Interviewer: The nanobody covers a patch of helices and loops on an O-methyltransferase from the canis group.

The target sequence is: MRDKTLNKKSQYIHDLFSITDEDVVATHQLITDDISLMQLSLTEGQILQLLIKMNNIKSIIEIGTFVGSSAMCMVKALPENGHIYTIEKDITNAELAKSNFKKHSLSHKVTVINDTAISALNKLTDLSPFDMVFIDASKAEYCNYLDWAELNIKKNGLIVADNTLLFGNVYSSDNITKKVSKTIIDKMLSFNKRLSDKNKYLTTLLPTEEGMTIALKLF

The starting nanobody, numbered sequentially along its chain, is: EVQLVESGGGLVQPGGSLRLSCAASGVTSSTYTMGWFRQAPGKGREFVATHTRSESGGRTNYADSVKGRFTISRDNAGNSVYLQMNSLRAEDTAVYYCLFTQPTPDDPWDYDQYWGQGTQVTVSS

Co-folded model of the target and the binder:
């Protein structure tokens, strides 16, 4: 979860480089309580926009819409013919996101799917391949999402996953701000290990507060 | 395991008021969302209002069609949510379903979701 207060370094970066788009800022402000810490920061949204532009991304699968803040960041970087399919299991989040994209006249570029991720991904396979997947949902399922992505993301496409440091649980057992079950930790370790295979991926993990893994799929 | 008991529907004249109630039992998380969806005959289920309970307080969201007329609130001590419906119109006629969602205990990025059986609201002259 993102820190509510920024240290001086993060504040400097935020003030200069964070997204200022009115639709993005308004979407980020839909939630102002402690739950807002679950959504992508505007600085992290800028990272996604750079990846989209640099790789000429046109089609995106997002797993985990929440209220749509990261999808809003990404859609603003897409070309006019670009499209995002974003999957949210929680109907209240999905409806808020749908309503917000409609309010901002973006329903033609963003499809919000209220379904389990695996069910939606199976249906979306008919539209494959996709240019990019952004994974930000159930941490227990990241390896299953990767199985789908290996078959359905194009060669030289992107697999991006948020929260891959798991509040530090992947590298430390001490001074952890949020403890997570051993089962979840083991699954995240497996996910990160799979993406470290240099025959299949060119991967980095950005040391953002919660960790963001970026993998270029080589096959 | 979460069970929902909803009540308060009925027949009312245009411009009238009704108050819907929904009580949740078996709640296992301090963070959860309760709310209301409605379904008019021949139509899909439509979002009405939600209240999200969190450690720092709560958050409400409303469909545009009900803003200013409907108010969602919660019980301070219990796990109940209320929908005060004022200035009712014929288009508000529907079955109103209580919704409950909460993060799963093992994976807070996953959700359990429960629906009530529905209560009829009829707005007619």
């Amino acid at each position: 979860m993102r820190d509510k207060t920024l240290n001086k370094k993060s504040q400097y970066i935020h003030d200069l480089f964070s997204i200022t788009d009115e639709d993005v800022v308004a979407t980020h402000q839909l939630i102002t309580d402690d739950i807002s810490l679950m959504q992508l920061s505007l600085t992290e949204g800028q990272i996604l926009q750079l990846l989209i532009k640099m790789n000429n991304i046109k089609s995106i699968i997002e797993i985990g819409t929440f209220v749509g803040s990261s999808a809003m960041c990404m859609v603003k970087a897409l070309p006019e013919n670009g499209h995002i399919y974003t999957i949210e299991k929680d109907i209240t989040n999905a409806e808020l996101a749908k309503s917000n994209f409609k309010k901002h006249s973006l329903s033609h570029k963003v499809t919000v799917i209220n379904d389990t991720a695996i069910s939606a991904l199976n249906k979306l396979t008919d539209l494959s391949p996709f240019d990019m997947v952004f994974i930000d949902a159930s941490k227990a399922e990241y390896c299953n999402y990767l199985d789908w992505a290996e078959l359905n993301i194009k060669k030289n496409g992107l697999i991006v996953a948020d929260n891959t440091l798991l509040f530090g649980n992947v590298y430390s057992s001490d001074n952890i701000t949020k403890k997570v079950s051993k089962t979840i930790i083991d699954k995240m370790l497996s996910f990160n290990k799979r993406l470290s295979d240099k025959n299949k991926y060119l991967t980095t993990l950005l040391p953002t507060e919660e960790g963001m893994t970026i993998a270029l799929k080589l096959f | 395991e979460v069970q929902l008991v909803e009540s308060g529907g009925g027949l009312v004249q245009p411009g009238g008021s009704l108050r819907l109630s929904c009580a949740a039992s078996g709640v296992t998380s301090s963070t959860y969302t309760m709310g209301w969806f409605r379904q008019a005959p021949g139509k899909g289920r439509e979002f009405v209002a939600t209240h999200t309970r969190s450690e720092s307080g709560g958050r409400t969201n409303y469909a545009d069609s009900v803003k200013g007329r409907f108010t969602i609130s919660r019980d301070n001590a219990g796990n109940s949510v209320y929908l005060q419906m004022n200035s009712l119109r014929a288009e508000d006629t529907a079955v109103y379903y209580c919704l409950f969602t909460q993060p799963t205990p093992d994976d807070p990025w996953d959700y359990d979701q429960y629906w009530g059986q529905g209560t009829q609201v009829t707005v007619s002259s």

How do they meet?

Designer: The nanobody's framework residues F37, F47 and W115 lie against the helix bearing target I91 and E95. In CDR3, W109 rests on target K139, L166 and F167, and D110 forms a salt bridge with target K89. Every structure and binding outcome here is computed, not measured. Each round mutates the reference, meaning the best nanobody so far.

Interviewer: Are S54D, D106N and D107R together deleterious to binding?

Designer: Yes, they are predicted to be deleterious. D107 hydrogen-bonds to target S138 and touches target I184, while S54 and D106 only graze the surface. The variant has no reliable pose, but a long, positive arginine may be a poor substitute for that aspartate.

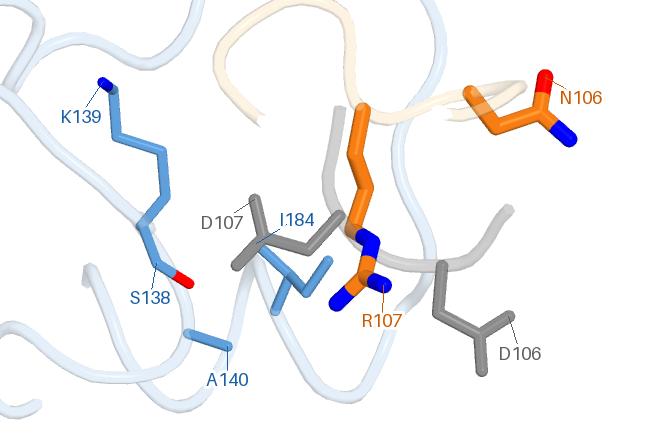
D107R and D106N near target S138, K139 and I184, with old side chains gray, new ones orange and target residues blue. Throughout, dashed lines are the polar contacts of just the one model drawn; the discussion ignores those that don't recur across predictions.

Interviewer: What is the expected effect of P108I?

Designer: It is expected to enhance binding, and it enters the reference. This CDR3 proline hardly reaches target K178, whereas isoleucine nestles against target M38 and K178, probably because its branched hydrocarbon suits methionine and the lysine stem. Nanobody D110 also gains contact with target S138.

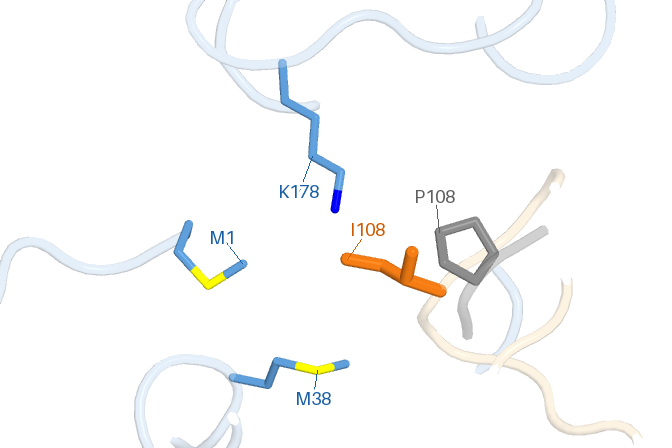
P108I with target M1, M38 and K178.

Interviewer: Is Q102T with I108G and Q113N enhancing, neutral or detrimental?

Designer: Strongly detrimental in the prediction, with no dependable pose. Within CDR3, glycine removes the side chain touching target M38 and K178, and asparagine may be too short to keep Q113's hydrogen bond to the backbone of target I91. Q102 has no stable contact to lose.

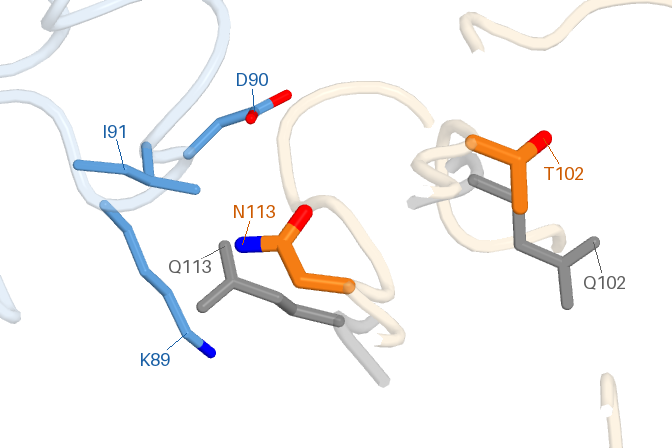
Q113N and Q102T with target K89, D90 and I91.

Interviewer: Would E55Q, L99Y, D106F and W109T tighten or loosen the grip?

Designer: Loosen it greatly, as modelled. In the reference, W109 spreads across target M38, K139, N163, L166 and F167, and L99 meets target I91 and T92. No clear pose emerges, but losing the broad ring plausibly outweighs any relief from neutralizing E55 near target D34.

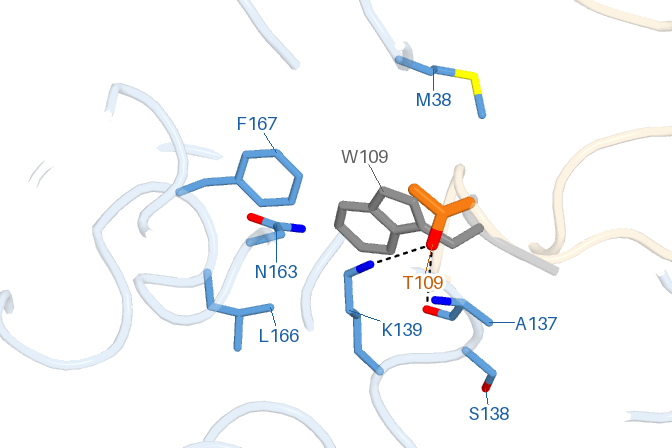
W109T among target M38, K139, N163, L166 and F167.

Interviewer: Would T50Q alone bind more weakly than the reference, or more strongly?

Designer: More weakly, by prediction. This CDR2 threonine sits against target T92. The longer glutamine may fit poorly in these surroundings, though its placement is too uncertain to tell.

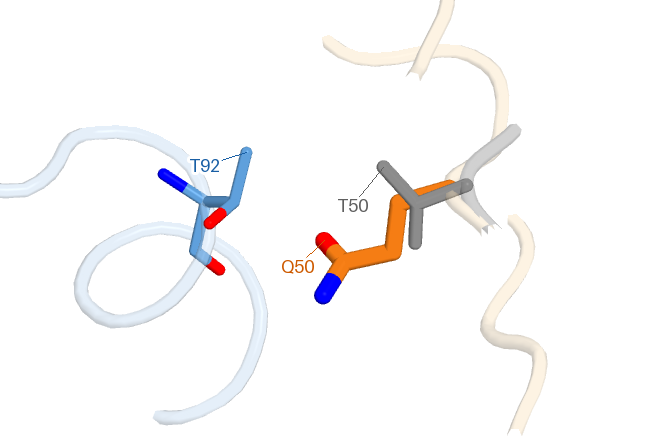
T50Q beside target T92.

Interviewer: What is your verdict on S56G, D106F, I108S and Y111H: help, hindrance or neither?

Designer: A large predicted hindrance. S56 touches target D33 and hydrogen-bonds to the backbone of target D34, I108 meets target M38 and K178, and Y111 leans on target D90. Shrinking all three may leave too little contact, although the variant cannot be placed reliably.

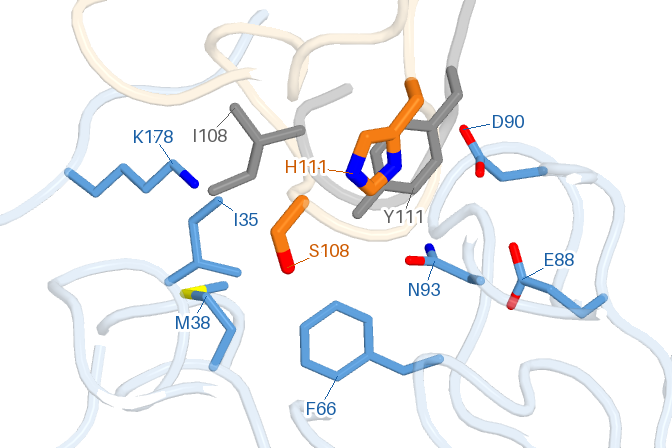
Y111H and I108S with target M38, F66, D90, N93 and K178.

Interviewer: Do S54E, I108T, D110F and Y111R harm binding?

Designer: Yes, the computed harm is severe, and no convincing pose remains. S54 hydrogen-bonds to target D33 and D34, which would probably repel glutamate. Phenylalanine cannot keep D110's salt bridge to target K89, and the side chains packing at 108 and 111 become more polar.

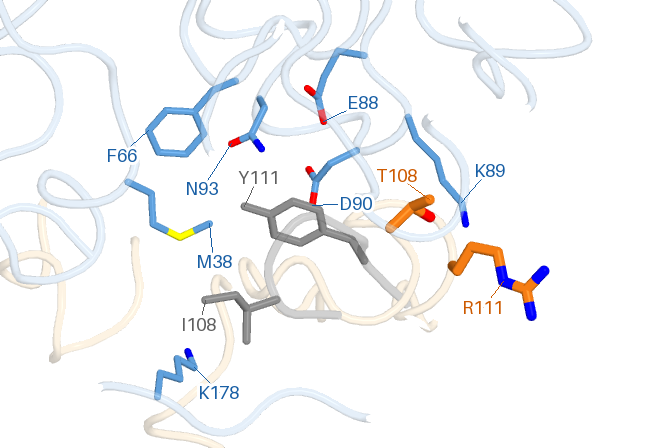
Y111R and I108T, laid onto the reference pose, with target M38, K89, D90 and K178.

Interviewer: What should we expect from T50Q, S54G, R59T and Q102R?

Designer: Better predicted binding, so all four carry forward. Q50 adds a hydrogen bond to the backbone of target T92. Position 59 trades contact with target I31 for a bond to the backbone of target L30. In the framework, N61 gains hydrogen bonds to target S99 and the backbone of target E95, and D64 pairs with target K102.

Interviewer: Does anything else change?

Designer: G54 gives up the bonds to target D33 and D34, S56 and T101 lose hydrogen bonds too, and R102 makes no lasting contact. Since T50Q alone fares worse, its effect may depend on its companions, and no single mutation earns the credit.

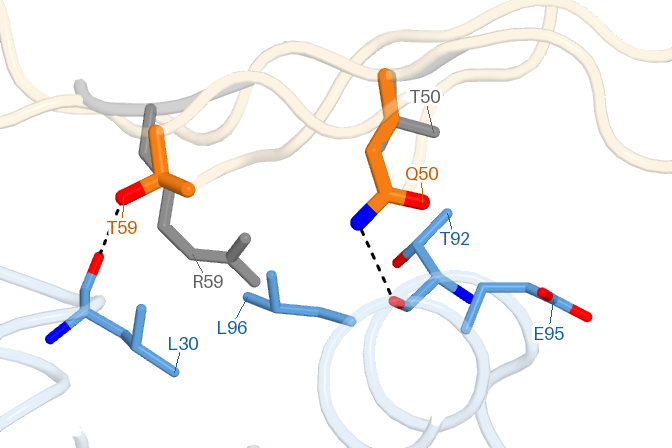
R59T and T50Q with target L30, T92, E95 and L96, the old binder laid onto the new pose.

Interviewer: How would you classify T31D, T52S, G57S and I108F?

Designer: Detrimental to predicted affinity. F108 keeps the isoleucine's partners and adds target M1, while R53 gains a salt bridge to target D34. However, D31 in CDR1 leaves target I35, S52 leaves target I31, and S57 holds nothing steadily. Q50 and N61 also lose their hydrogen bonds to the helix, and these losses apparently outweigh the gains.

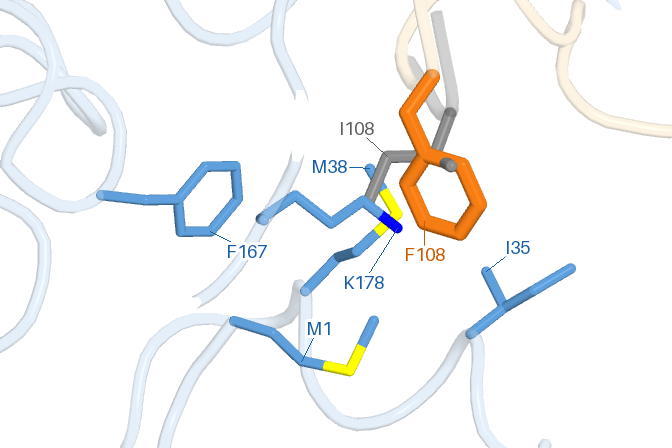
I108F with target M1, M38 and K178.

Interviewer: Do S30N, T59R and D107I make the hold tighter or looser?

Designer: Much looser, the prediction says, with no settled pose. S30 has no regular partner, but isoleucine cannot reproduce D107's hydrogen bond to target S138. Restoring arginine at 59 may also cost the bond to the backbone of target L30.

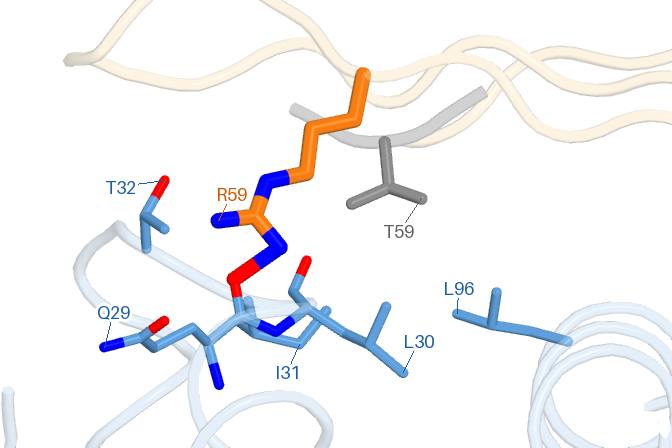
T59R near target L30, I31 and L96.

Interviewer: Is a variant with R53L, T101L, D106S and Y111F weaker or stronger?

Designer: Far weaker, as computed. In the current reference, T101 hydrogen-bonds to target T92 and Y111 to target N93, while R53 and D106 make only glancing contact. Removing both hydroxyls is a plausible cause, though there is no trustworthy pose to confirm it.

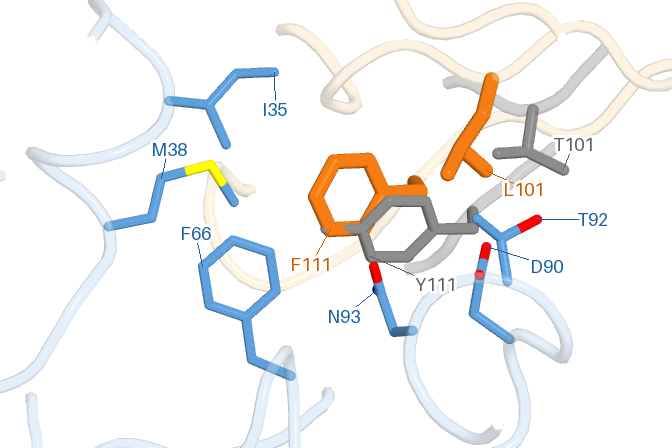
Y111F and T101L with target F66, D90, T92 and N93.

Interviewer: Are T33H, Q50I and T59F a help or a hindrance?

Designer: A major hindrance in the model, and the pose shifts. I50 and F59 still touch target T92 and L30 respectively, but the hydrogen bonds to their backbones disappear. H33 only brushes target T92, where threonine sits snugly. Nonpolar contact seems a poor replacement for those bonds.

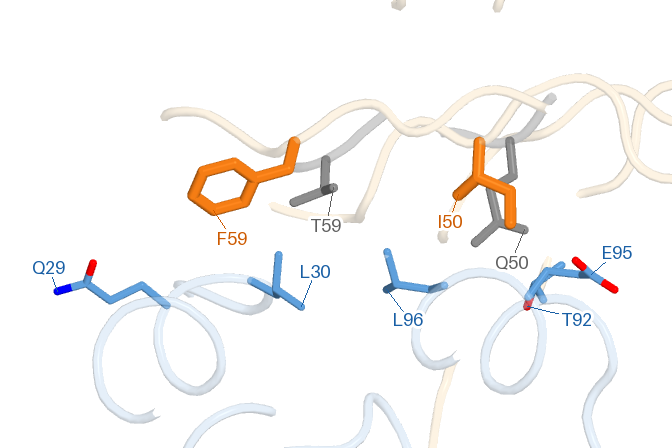
Q50I and T59F with target L30, T92 and L96.

Interviewer: Would T33V, D106F, D107L and I108L be deleterious?

Designer: Yes, markedly so in the prediction. Leucine cannot keep D107's bond to target S138. The subtler swaps may disturb the fit of position 33 on target T92 and position 108 on target M38 and K178. With the pose unresolved, the cause stays open.

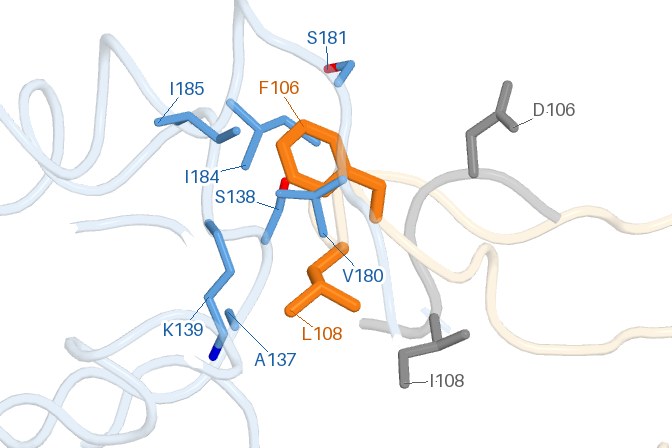
I108L and D106F, laid onto the reference pose, with target S138, K139 and I184.

Interviewer: What effect is expected from L99F, D106S, D107E and Y111L?

Designer: They are expected to diminish binding sharply, leaving no credible pose. Y111 lies against target F66, D90 and N93, and leucine lacks both its ring and its hydroxyl. F99 may crowd target T92, and E107 may overreach target S138.

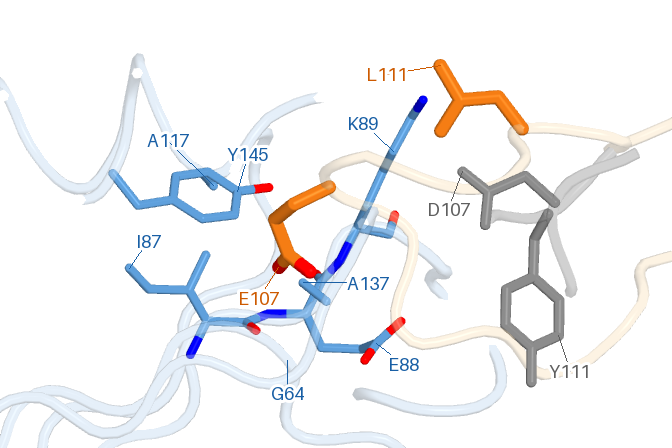
Y111L and D107E, laid onto the reference pose, with target E88, K89 and A137.

Interviewer: Where do T101S, D107N and D112L fall: enhancing, neutral or detrimental?

Designer: Enhancing, by prediction, and all three are kept. S101 hydrogen-bonds to target D90, whereas threonine bonds to target T92. N107 merely skims target S138, position 112 stays free of steady contact, and W109 loses target A137 and N163. These contacts do not readily explain the gain.

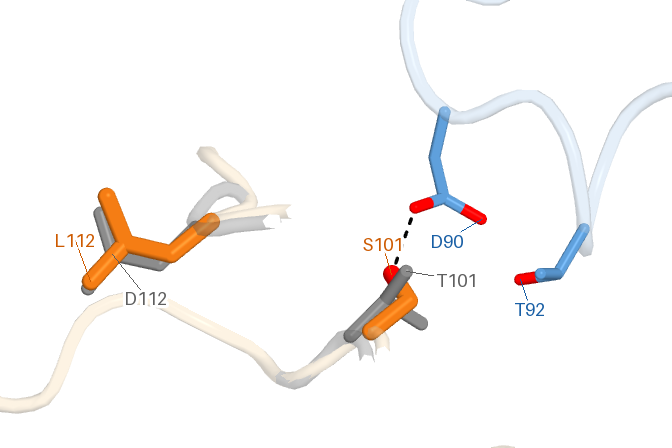
T101S and D112L with target D90 and T92.

Interviewer: Which design is best overall?

Designer: The one carrying T50Q, S54G, R59T, T101S, Q102R, D107N, P108I and D112L. It is predicted to be far better than the start, with moderate confidence in its interface.

Its sequence is: EVQLVESGGGLVQPGGSLRLSCAASGVTSSTYTMGWFRQAPGKGREFVAQHTRGESGGTTNYADSVKGRFTISRDNAGNSVYLQMNSLRAEDTAVYYCLFSRPTPDNIWDYLQYWGQGTQVTVSS

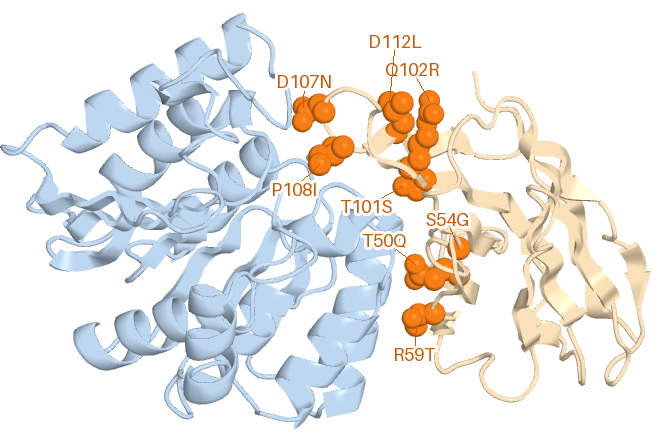
The final complex, with the target pale blue, the nanobody pale orange and side chains that differ from the start as orange spheres.

Interviewer: What does this target want from a binder?

Designer: The predictions favor aromatic packing surrounded by well-placed polar groups. Nanobody F37 and F47 cover the helix at target I91 and E95, W109 rests on target K139 and F167, and Y111 touches target D90 while bonding to target N93. Q50, T59 and N61 hydrogen-bond to the target's backbone, and S101 and Q113 to target D90. Salt bridges join nanobody R53, D64 and D110 to target D33, K102 and K89, respectively.

Isoleucine at nanobody position 108 is the only gain shown in isolation, although it makes no steady contact in the final model. The hydrogen bond from position 107 appears dispensable. The predictions disfavor variants that shrink W109, replace Y111, remove D110's charge or make positions 50 and 59 nonpolar, though each of those warnings comes from mutations made in combination.